A minibinder against an HU family DNA-binding protein from Methylobacteriaceae

The surface covered by the binder runs along the target's two N-terminal helices, crosses several beta strands and reaches the C-terminal helix. Much of it is nonpolar, with polar and charged side chains interspersed. The target is an HU family DNA-binding protein from Methylobacteriaceae, and the starting binder has 66 residues, forming three helices and an acidic tail. All structures and binding effects described here come from computation, and none is a laboratory measurement.

Target sequence: MTKNELASAVAKQAGVTKAVAQSVIDALGDQINVTVRKGEEAVLPGVGRFSRKQRDARVGRNPRTGETVQIASKRVVAFKAAKEFRDAVA

Starting binder: MSIVDAIAKQLREKGVPMSAKDVLRVSKAVFEEAERSMPSSSIKSFAARLLRLMGGNSEEEEEEDD

Co-folded model of the target and the binder:
């Protein structure tokens, strides 16, 4: 599914133009990213919440060789769905 | 300020005035339609794919070294 196809489906469901739906999709991505990069939680009522999760750097070890493996710290986006959203998509 | 208010503000600045309630309603539709249409093994995986679609290819760290 492309962004354009999603915008068309959303426009039909929500009763807005495809251009408006596209604008909302773009703004969603922008605002979630901005909020999460600040270290804040992006909360969409009835949908869920997005947050930044930092995987800590850790020293892993191959138990067979004993060789250590350095796992770099990185930041990923975590999503927790609201109950209302989970029910709507079931 | 909520993300819904921020979205409404961003749209207004681009000449697309929408109330916060309408922004939320359309946002819910975005997530619902995307979930219906995208193959996903979990809701977490779905969210990652949708975020990539909305913002392009931001931090997709794949293991293809070429």

Each variant is made from, and compared with, the current lead, initially the starting binder. All substitutions are in the binder.

1. With p.Val26Ile/p.Val30Ile/p.Glu61Asp, predicted binding is essentially unchanged. In the binder's second helix, Ile26 keeps the contact with target Val24, while Ile30 adds Val24 to its existing partners, target Val10, Ile25 and Leu28. In the tail, Asp61 gives up a marginal contact with target Lys74. The slightly larger aliphatic groups appear to fit without net benefit, and the starting binder remains the lead.

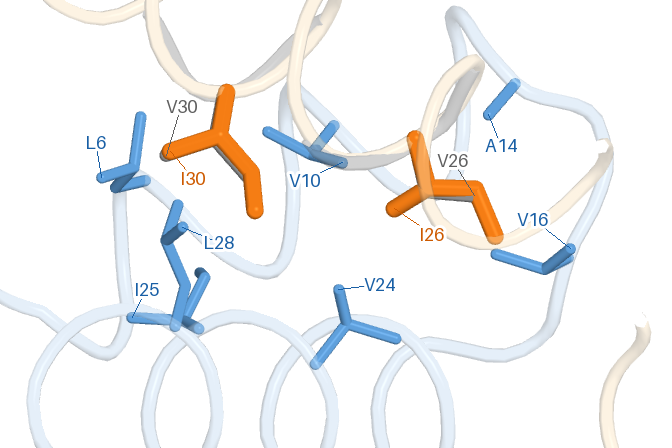
The sites of p.Val26Ile and p.Val30Ile near target Val10, Val24, Ile25 and Leu28, with old side chains gray, new ones orange and target residues blue. Each close-up shows one of several predicted models, with close polar atoms joined by dashes; the discussion ignores those that don't recur across predictions.

2. The variant p.Ile7Val/p.Glu35Ala comes out level in the prediction and is set aside. Val7, in the first helix, still meets target Ala27, Leu28 and Gln31, and Ala35, in the second, still meets target Val89. Binder Met1 and Ile3 gain backbone hydrogen bonds to target Val43, while binder Phe31 loses target Leu28. Both shorter side chains reach the original partners, which may explain the tolerance.

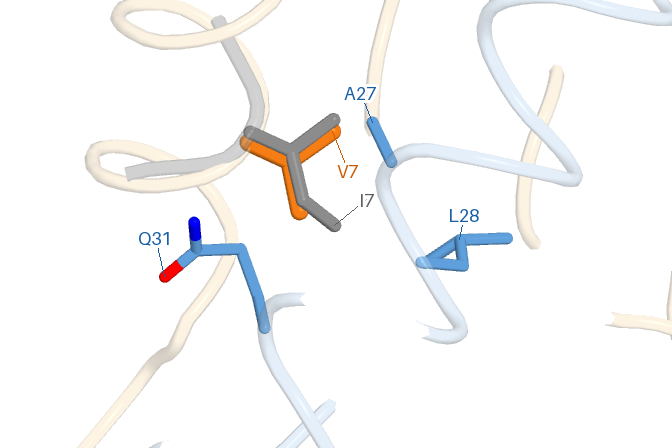
The p.Ile7Val site with target Ala27, Leu28 and Gln31.

3. The combination p.Ser27Thr/p.Ser37Met/p.Glu62Phe outperforms the starting binder in silico and becomes the current lead. In the second helix, Thr27 adds a methyl group and touches target Leu44 as well as Leu28. Where Ser37 reached only target Met1, the long, flexible Met37 also lies against Glu5, Leu6 and Ala9. Phe62 gives a previously unengaged tail position a contact with target Val77. Added nonpolar coverage plausibly accounts for the gain, although the individual contributions cannot be separated.

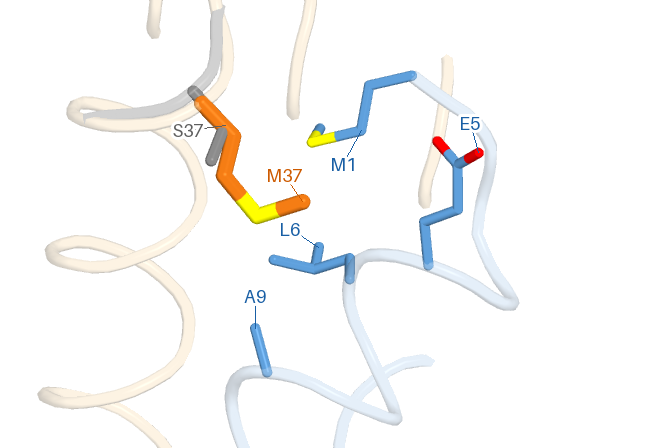
The p.Ser37Met site with target Met1, Glu5, Leu6 and Ala9.

4. For p.Lys28Arg/p.Asp65Arg, the calculation shows no clear preference, so the lead stays. Lys28, in the second helix, touches target Gly46 and forms a salt bridge with Glu84; arginine instead hydrogen-bonds to the backbone of target Pro45 and touches Val47. In the tail, reversing the charge at position 65 trades a salt bridge with target Arg55 for contact with Ala78. These ion pairs appear replaceable.

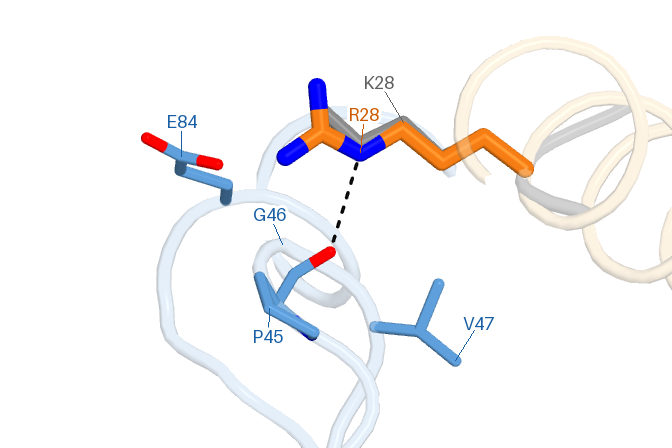
The p.Lys28Arg site with target Pro45, Gly46, Val47 and Glu84.

5. The pair p.Arg25Ser/p.Asn57Asp leaves predicted binding about where it was and is not kept. Serine in the second helix loses the hydrogen bond that Arg25 makes to the backbone of target Ala14. Tail position 57 has no lasting partner as either asparagine or aspartate. The lost bond probably contributes little, as is common when water can take the donor's place.

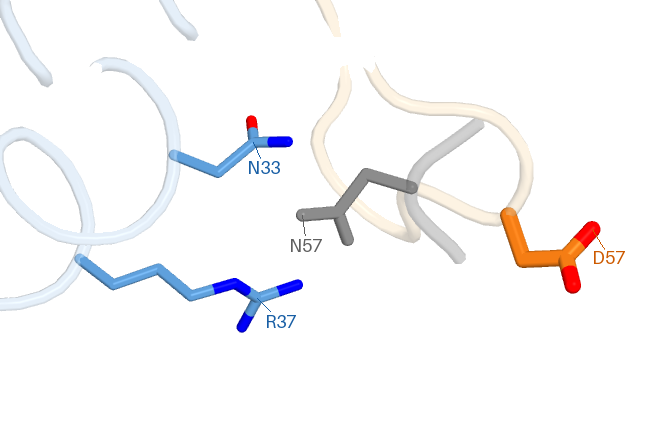
The p.Asn57Asp site with target Asn33 and Arg37.

6. With p.Glu35Gln/p.Glu59Tyr, the design is expected to bind about as well as the current lead, which is retained. Gln35 keeps target Val89 but loses Phe85, and binder Lys28 loses its salt bridge with target Glu84. In the tail, Tyr59 settles against target Val36, Arg37 and Val77, where glutamate had no regular partner. Either gains and losses cancel, or this aromatic contact from a flexible segment is worth little.

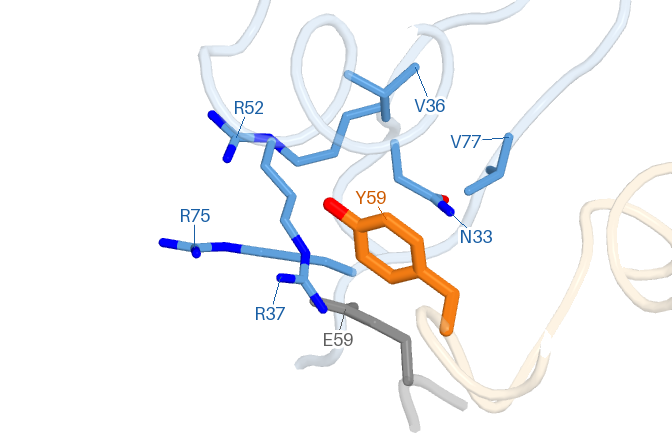
The p.Glu59Tyr site with target Val36, Arg37 and Val77.

7. The variant p.Met37Tyr/p.Phe62Leu/p.Asp65Tyr performs on a par with the lead in silico and is not adopted. The stiffer Tyr37 retains only target Met1, giving up Glu5, Leu6 and Ala9. Leu62 preserves the contact with target Val77, while Tyr65 abandons the salt bridge to target Arg55 and just grazes Val76. The contacts do not explain why these losses cost so little, and the result cautions against crediting Met37 alone for variant 3.

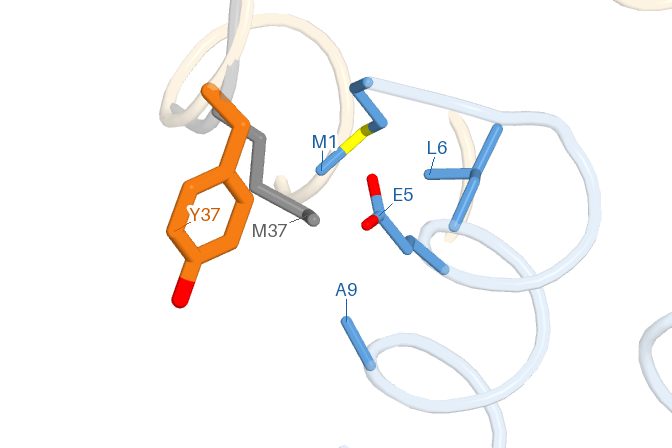
The p.Met37Tyr site with target Met1, Glu5, Leu6 and Ala9.

8. The substitutions p.Leu11Ile/p.Glu64Thr make no appreciable difference to predicted binding, and the lead stands. Leu11, in the first helix, covers target Ser23, Val24 and Ala27, whereas isoleucine, which branches closer to the backbone, reaches only Ser23. Binder Met18 also loses target Val24, and tail position 64 stays unengaged. This part of the interface seems to tolerate looser packing.

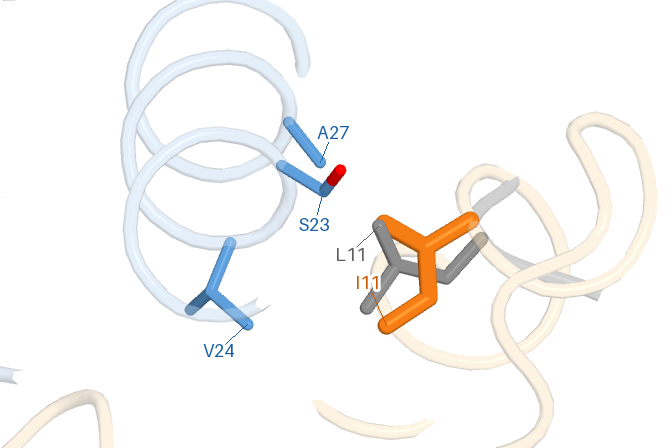
The p.Leu11Ile site with target Ser23, Val24 and Ala27.

9. With p.Met38Ser/p.Leu51Ala, predicted binding is weaker, and the variant is dropped. Leu51, in the third helix, rests against target Ile32 and Phe50, which alanine is too short to reach. Ser38, in the loop after the second helix, keeps only a trace of methionine's contact with target Met1. New contacts elsewhere do not compensate. Lost hydrophobic burial is the likely cause, at either site or both.

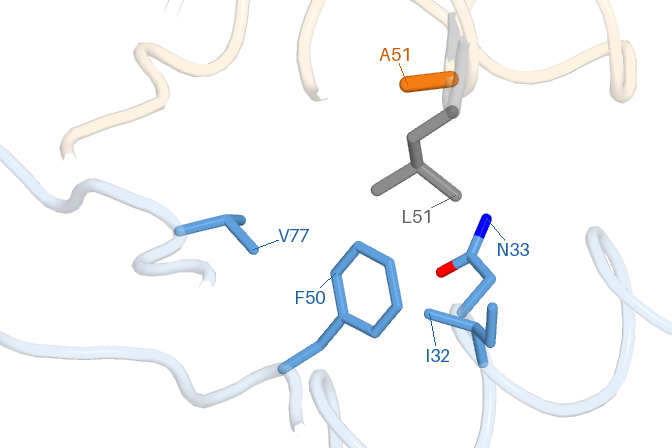
The p.Leu51Ala site with target Ile32, Asn33, Phe50 and Val77.

10. The pair p.Ala6Val/p.Ile7Met is neither favored nor disfavored by the calculation and is not carried forward. Val6 touches target Gln31 as alanine did, and Met7 keeps target Ala27, Leu28 and Gln31. Nearby, binder Gln10 loses its hydrogen bond to target Asp30. Taken with variant 2, this suggests that position 7 accepts nonpolar side chains of several shapes.

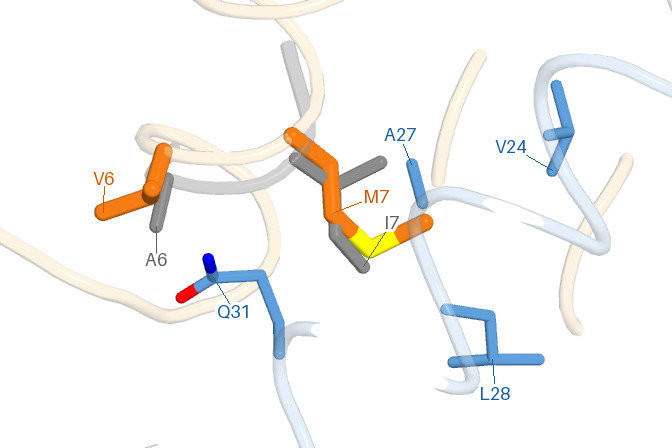
The sites of p.Ala6Val and p.Ile7Met with target Val24, Ala27, Leu28 and Gln31.

11. For p.Ala29Ile/p.Asp65Trp, predicted binding is stronger, and this variant takes over as the current lead. Ala29, in the second helix, touched only target Gln13; isoleucine also covers Val10 and Ala14. Trp65 exchanges the salt bridge with target Arg55 for contacts with Ala78 and Phe79. Binder Glu32 loses its hydrogen bond to target Gln13 and comes to lie against Phe85 and Ala88. Both substitutions cover more nonpolar surface, and either could underlie the improvement.

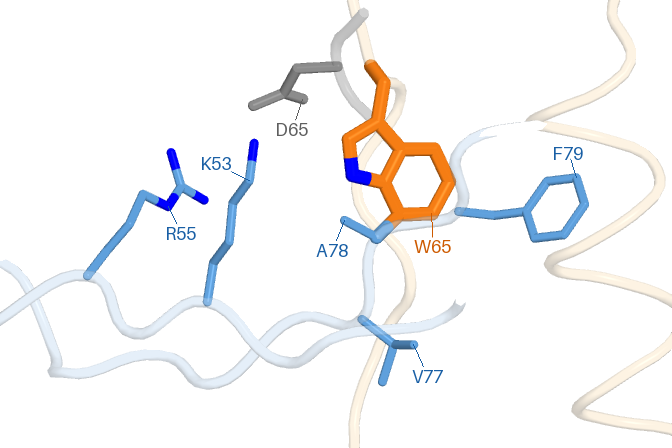
The p.Asp65Trp site with target Arg55, Ala78 and Phe79.

12. The variant p.Val16Ala/p.Glu32Lys/p.Leu51Ile underperforms in silico and is discarded. Ala16, in the loop after the first helix, no longer reaches target Val20, and Lys32, in the second helix, only brushes target Phe85 and Ala88. Binder Leu11 also loses target Val24 and Ala27. Ile51 keeps target Ile32 and Phe50, so the cost may come from the other substitutions, or from a change in shape too subtle for the contacts to show.

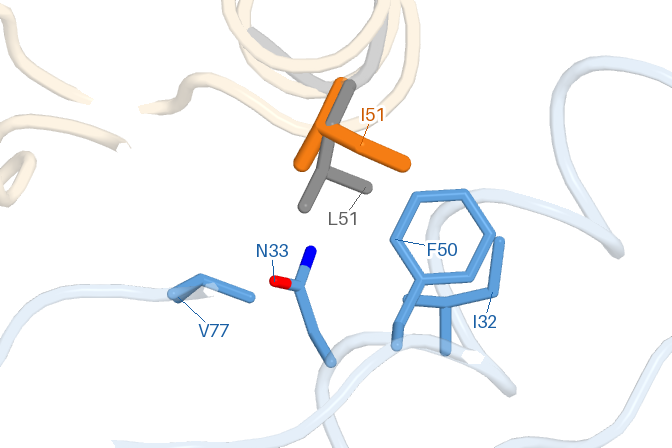
The p.Leu51Ile site with target Ile32, Asn33, Phe50 and Val77.

13. The third-helix pair p.Phe46Trp/p.Leu51His comes out behind in the prediction, leaving the lead in place. Trp46 adds target Phe79 to the existing contact with Phe85. His51 leaves target Ile32 and Phe50, hydrogen-bonding to Asn33 and touching Val77 instead, and binder Met54 loses target Ile25. A polar ring may be a poor replacement for leucine on this hydrophobic patch, although the bulk of tryptophan could also be responsible.

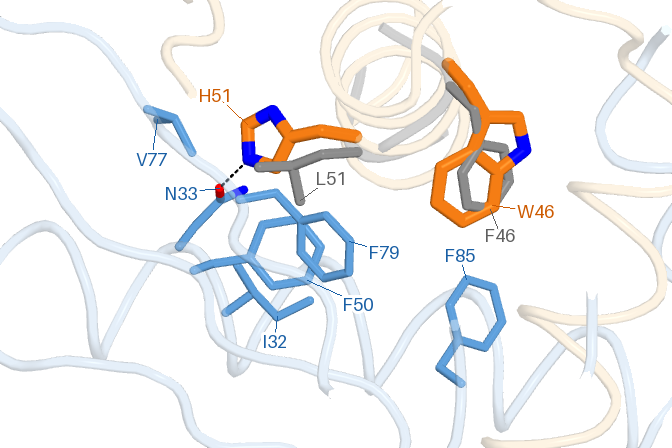
The sites of p.Phe46Trp and p.Leu51His with target Ile32, Asn33, Phe50, Phe79 and Phe85.

14. With p.Ala48Asn/p.Asp66Gln, predicted binding holds steady and the lead is unchanged. Position 48, in the third helix, stays clear of the target, and the terminal Gln66 gains only a glancing contact with target Arg55. Binder Glu61 loses a salt bridge with target Lys74 and a backbone hydrogen bond with Val77, suggesting that these tail interactions are dispensable.

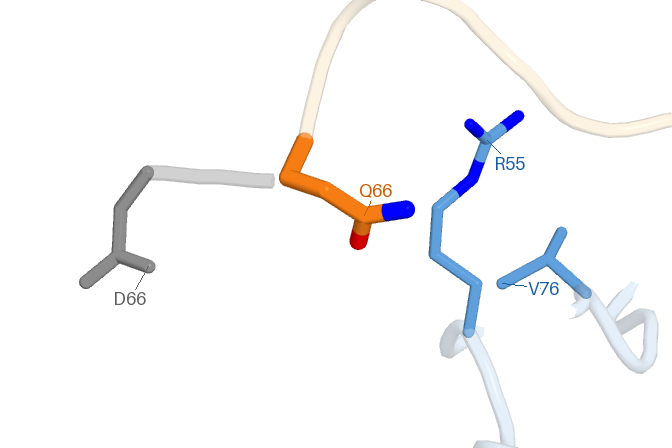
The p.Asp66Gln site with target Arg55 and Val76, the old binder being superimposed on the new pose.

15. The variant p.Ile7Lys/p.Ile29Val is expected to be a much weaker binder and is rejected. Val29 retains target Val10, Gln13 and Ala14, but Lys7 loses its hold on target Ala27, Leu28 and Gln31. Its neighbors suffer too: binder Ala6 loses target Gln31, and binder Gln10 loses target Ala27 and Asp30. Since valine and methionine were tolerated at position 7, a charge at this largely nonpolar site is the likelier cause, though it is not tested alone.

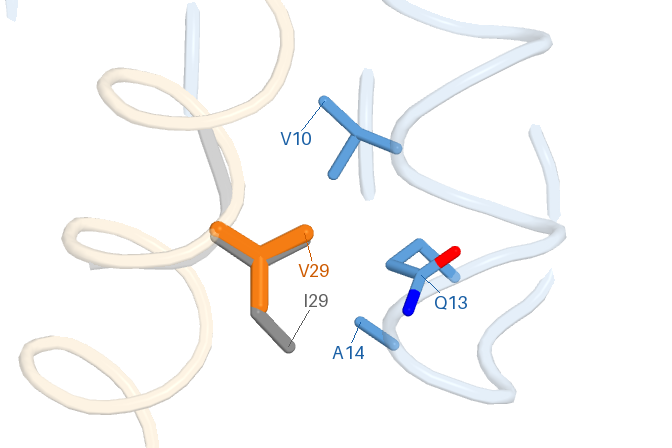
The p.Ile29Val site with target Val10, Gln13 and Ala14.

16. The second-helix pair p.Glu33Leu/p.Ala34Gln is strongly disfavored by the calculation and is not kept. Leu33 touches the same target residues as glutamate, Ala9, Val10 and Gln13. Gln34 keeps target Leu6 and adds Met1, while binder Met37 loses target Glu5. These modest changes do not explain so large a decline. Glutamine may crowd a space suited to alanine, or removing the charge at position 33 may matter.

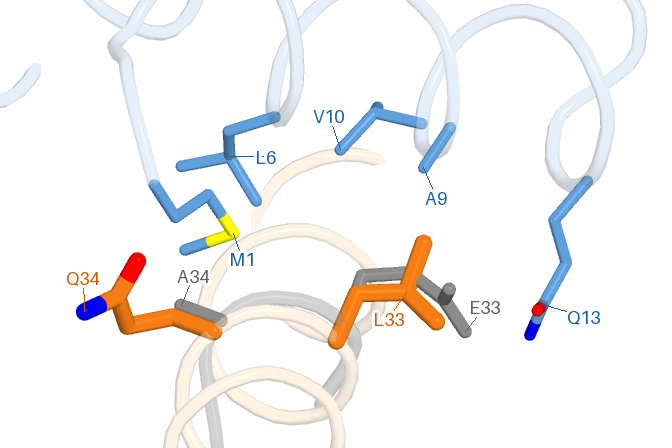
The sites of p.Glu33Leu and p.Ala34Gln with target Met1, Leu6, Ala9, Val10 and Gln13.

17. The first-helix pair p.Ile3Leu/p.Ala6Arg comes out ahead in the prediction and becomes the current lead. Leu3 keeps target Gln31 and Leu44 and exchanges Ile32 for Ala42. Where alanine merely touched target Gln31, Arg6 hydrogen-bonds to both Gln31 and Thr35. Valine at position 6 brought no gain in variant 10, consistent with this site preferring a long hydrogen-bond donor, but the repositioned nonpolar contact of Leu3 may equally contribute.

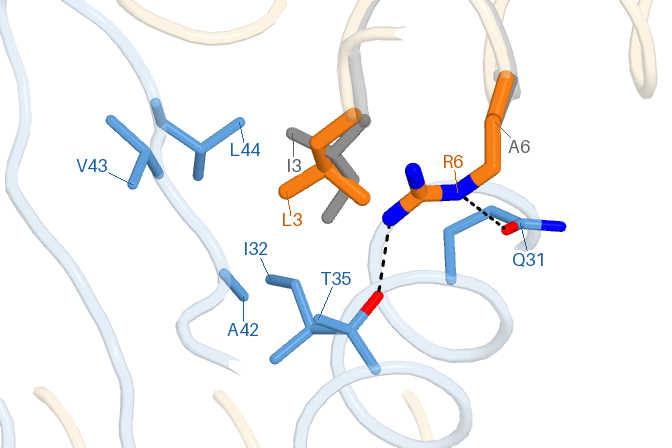
The sites of p.Ile3Leu and p.Ala6Arg with target Gln31, Ile32, Thr35, Ala42 and Leu44.

18. The substitutions p.Leu53Val/p.Ser58Thr match the current lead in silico without displacing it. Val53, in the third helix, keeps target Lys3 and swaps Thr2 for Met1, while tail position 58 remains free. Binder Glu32 loses target Phe85, and binder Ile43 loses target Arg86. The target's N-terminus appears able to accommodate either aliphatic side chain.

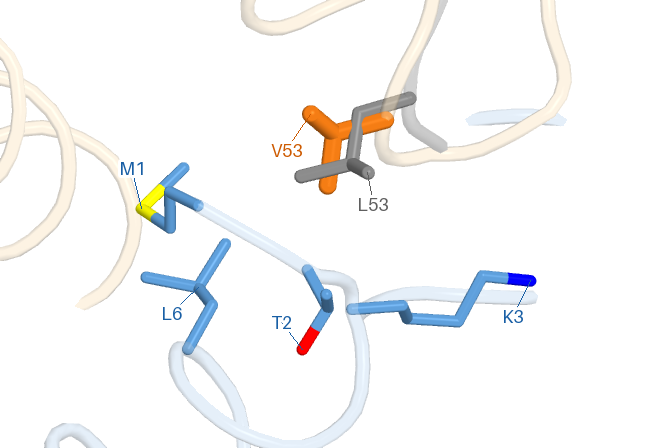
The p.Leu53Val site with target Met1, Thr2, Lys3 and Leu6.

19. With p.Ile43Pro/p.Glu63Asp, predicted binding is weaker, and the lead is retained. Ile43, in the third helix, lies against target Ala81, Phe85 and Arg86; proline loses these and only skims Phe79. Asp63, at a previously unengaged tail position, touches target Lys74 and forms a backbone hydrogen bond with Arg75. The loss probably reflects the missing hydrophobic contact at position 43, perhaps compounded by proline's constraint on the helix backbone.

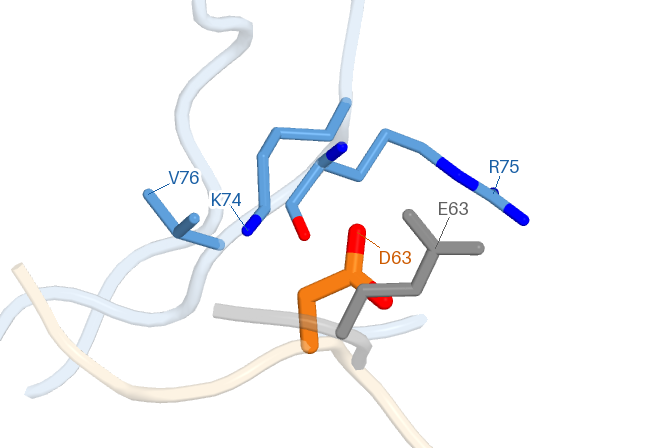
The p.Glu63Asp site with target Lys74, Arg75 and Val76.

The best design overall is variant 17, which carries p.Ile3Leu/p.Ala6Arg/p.Ser27Thr/p.Ala29Ile/p.Ser37Met/p.Glu62Phe/p.Asp65Trp. It is expected to be a much stronger binder than the starting design, and its interface is predicted with confidence.

Final binder: MSLVDRIAKQLREKGVPMSAKDVLRVTKIVFEEAERMMPSSSIKSFAARLLRLMGGNSEEEFEEWD

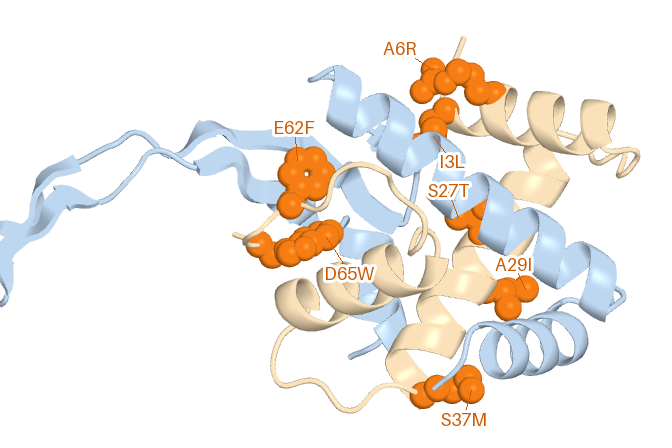
The whole final complex, with the target pale blue, the binder pale orange and side chains that differ from the start as orange spheres.

For this target, the predictions favor broad nonpolar coverage from all three binder helices. In the first, position 7 needs a nonpolar side chain against target Ala27 and Leu28, with isoleucine, valine and methionine all acceptable. In the second, Val30 and Phe31 cover target Val10, Ile25, Leu28, Leu44, Val47, Phe50 and Phe85, although Phe31 is never varied. In the third, the calculation favors keeping Ile43 against target Ala81 and Phe85, and Leu51 against target Ile32 and Phe50; every variant replacing either comes out behind, always in company with other substitutions.

Around this core, the predicted gains come in groups: Thr27, Met37 and Phe62; Ile29 and Trp65; and Leu3 and Arg6. Most supply nonpolar surface, while Arg6 offers hydrogen bonds to target Gln31 and Thr35. Trp65 is the least certain participant, since its contacts do not persist in the final model.

The predictions argue against variants that put a charge at position 7, proline at 43, or a small or polar residue at 51. They also argue against replacing Glu33 and Ala34 together with leucine and glutamine, and against shortening Val16 alongside a charge reversal at 32 and isoleucine at 51. The salt bridges tested and the hydrogen bond from Arg25 appear expendable, so the calculation favors preserving the hydrophobic core first.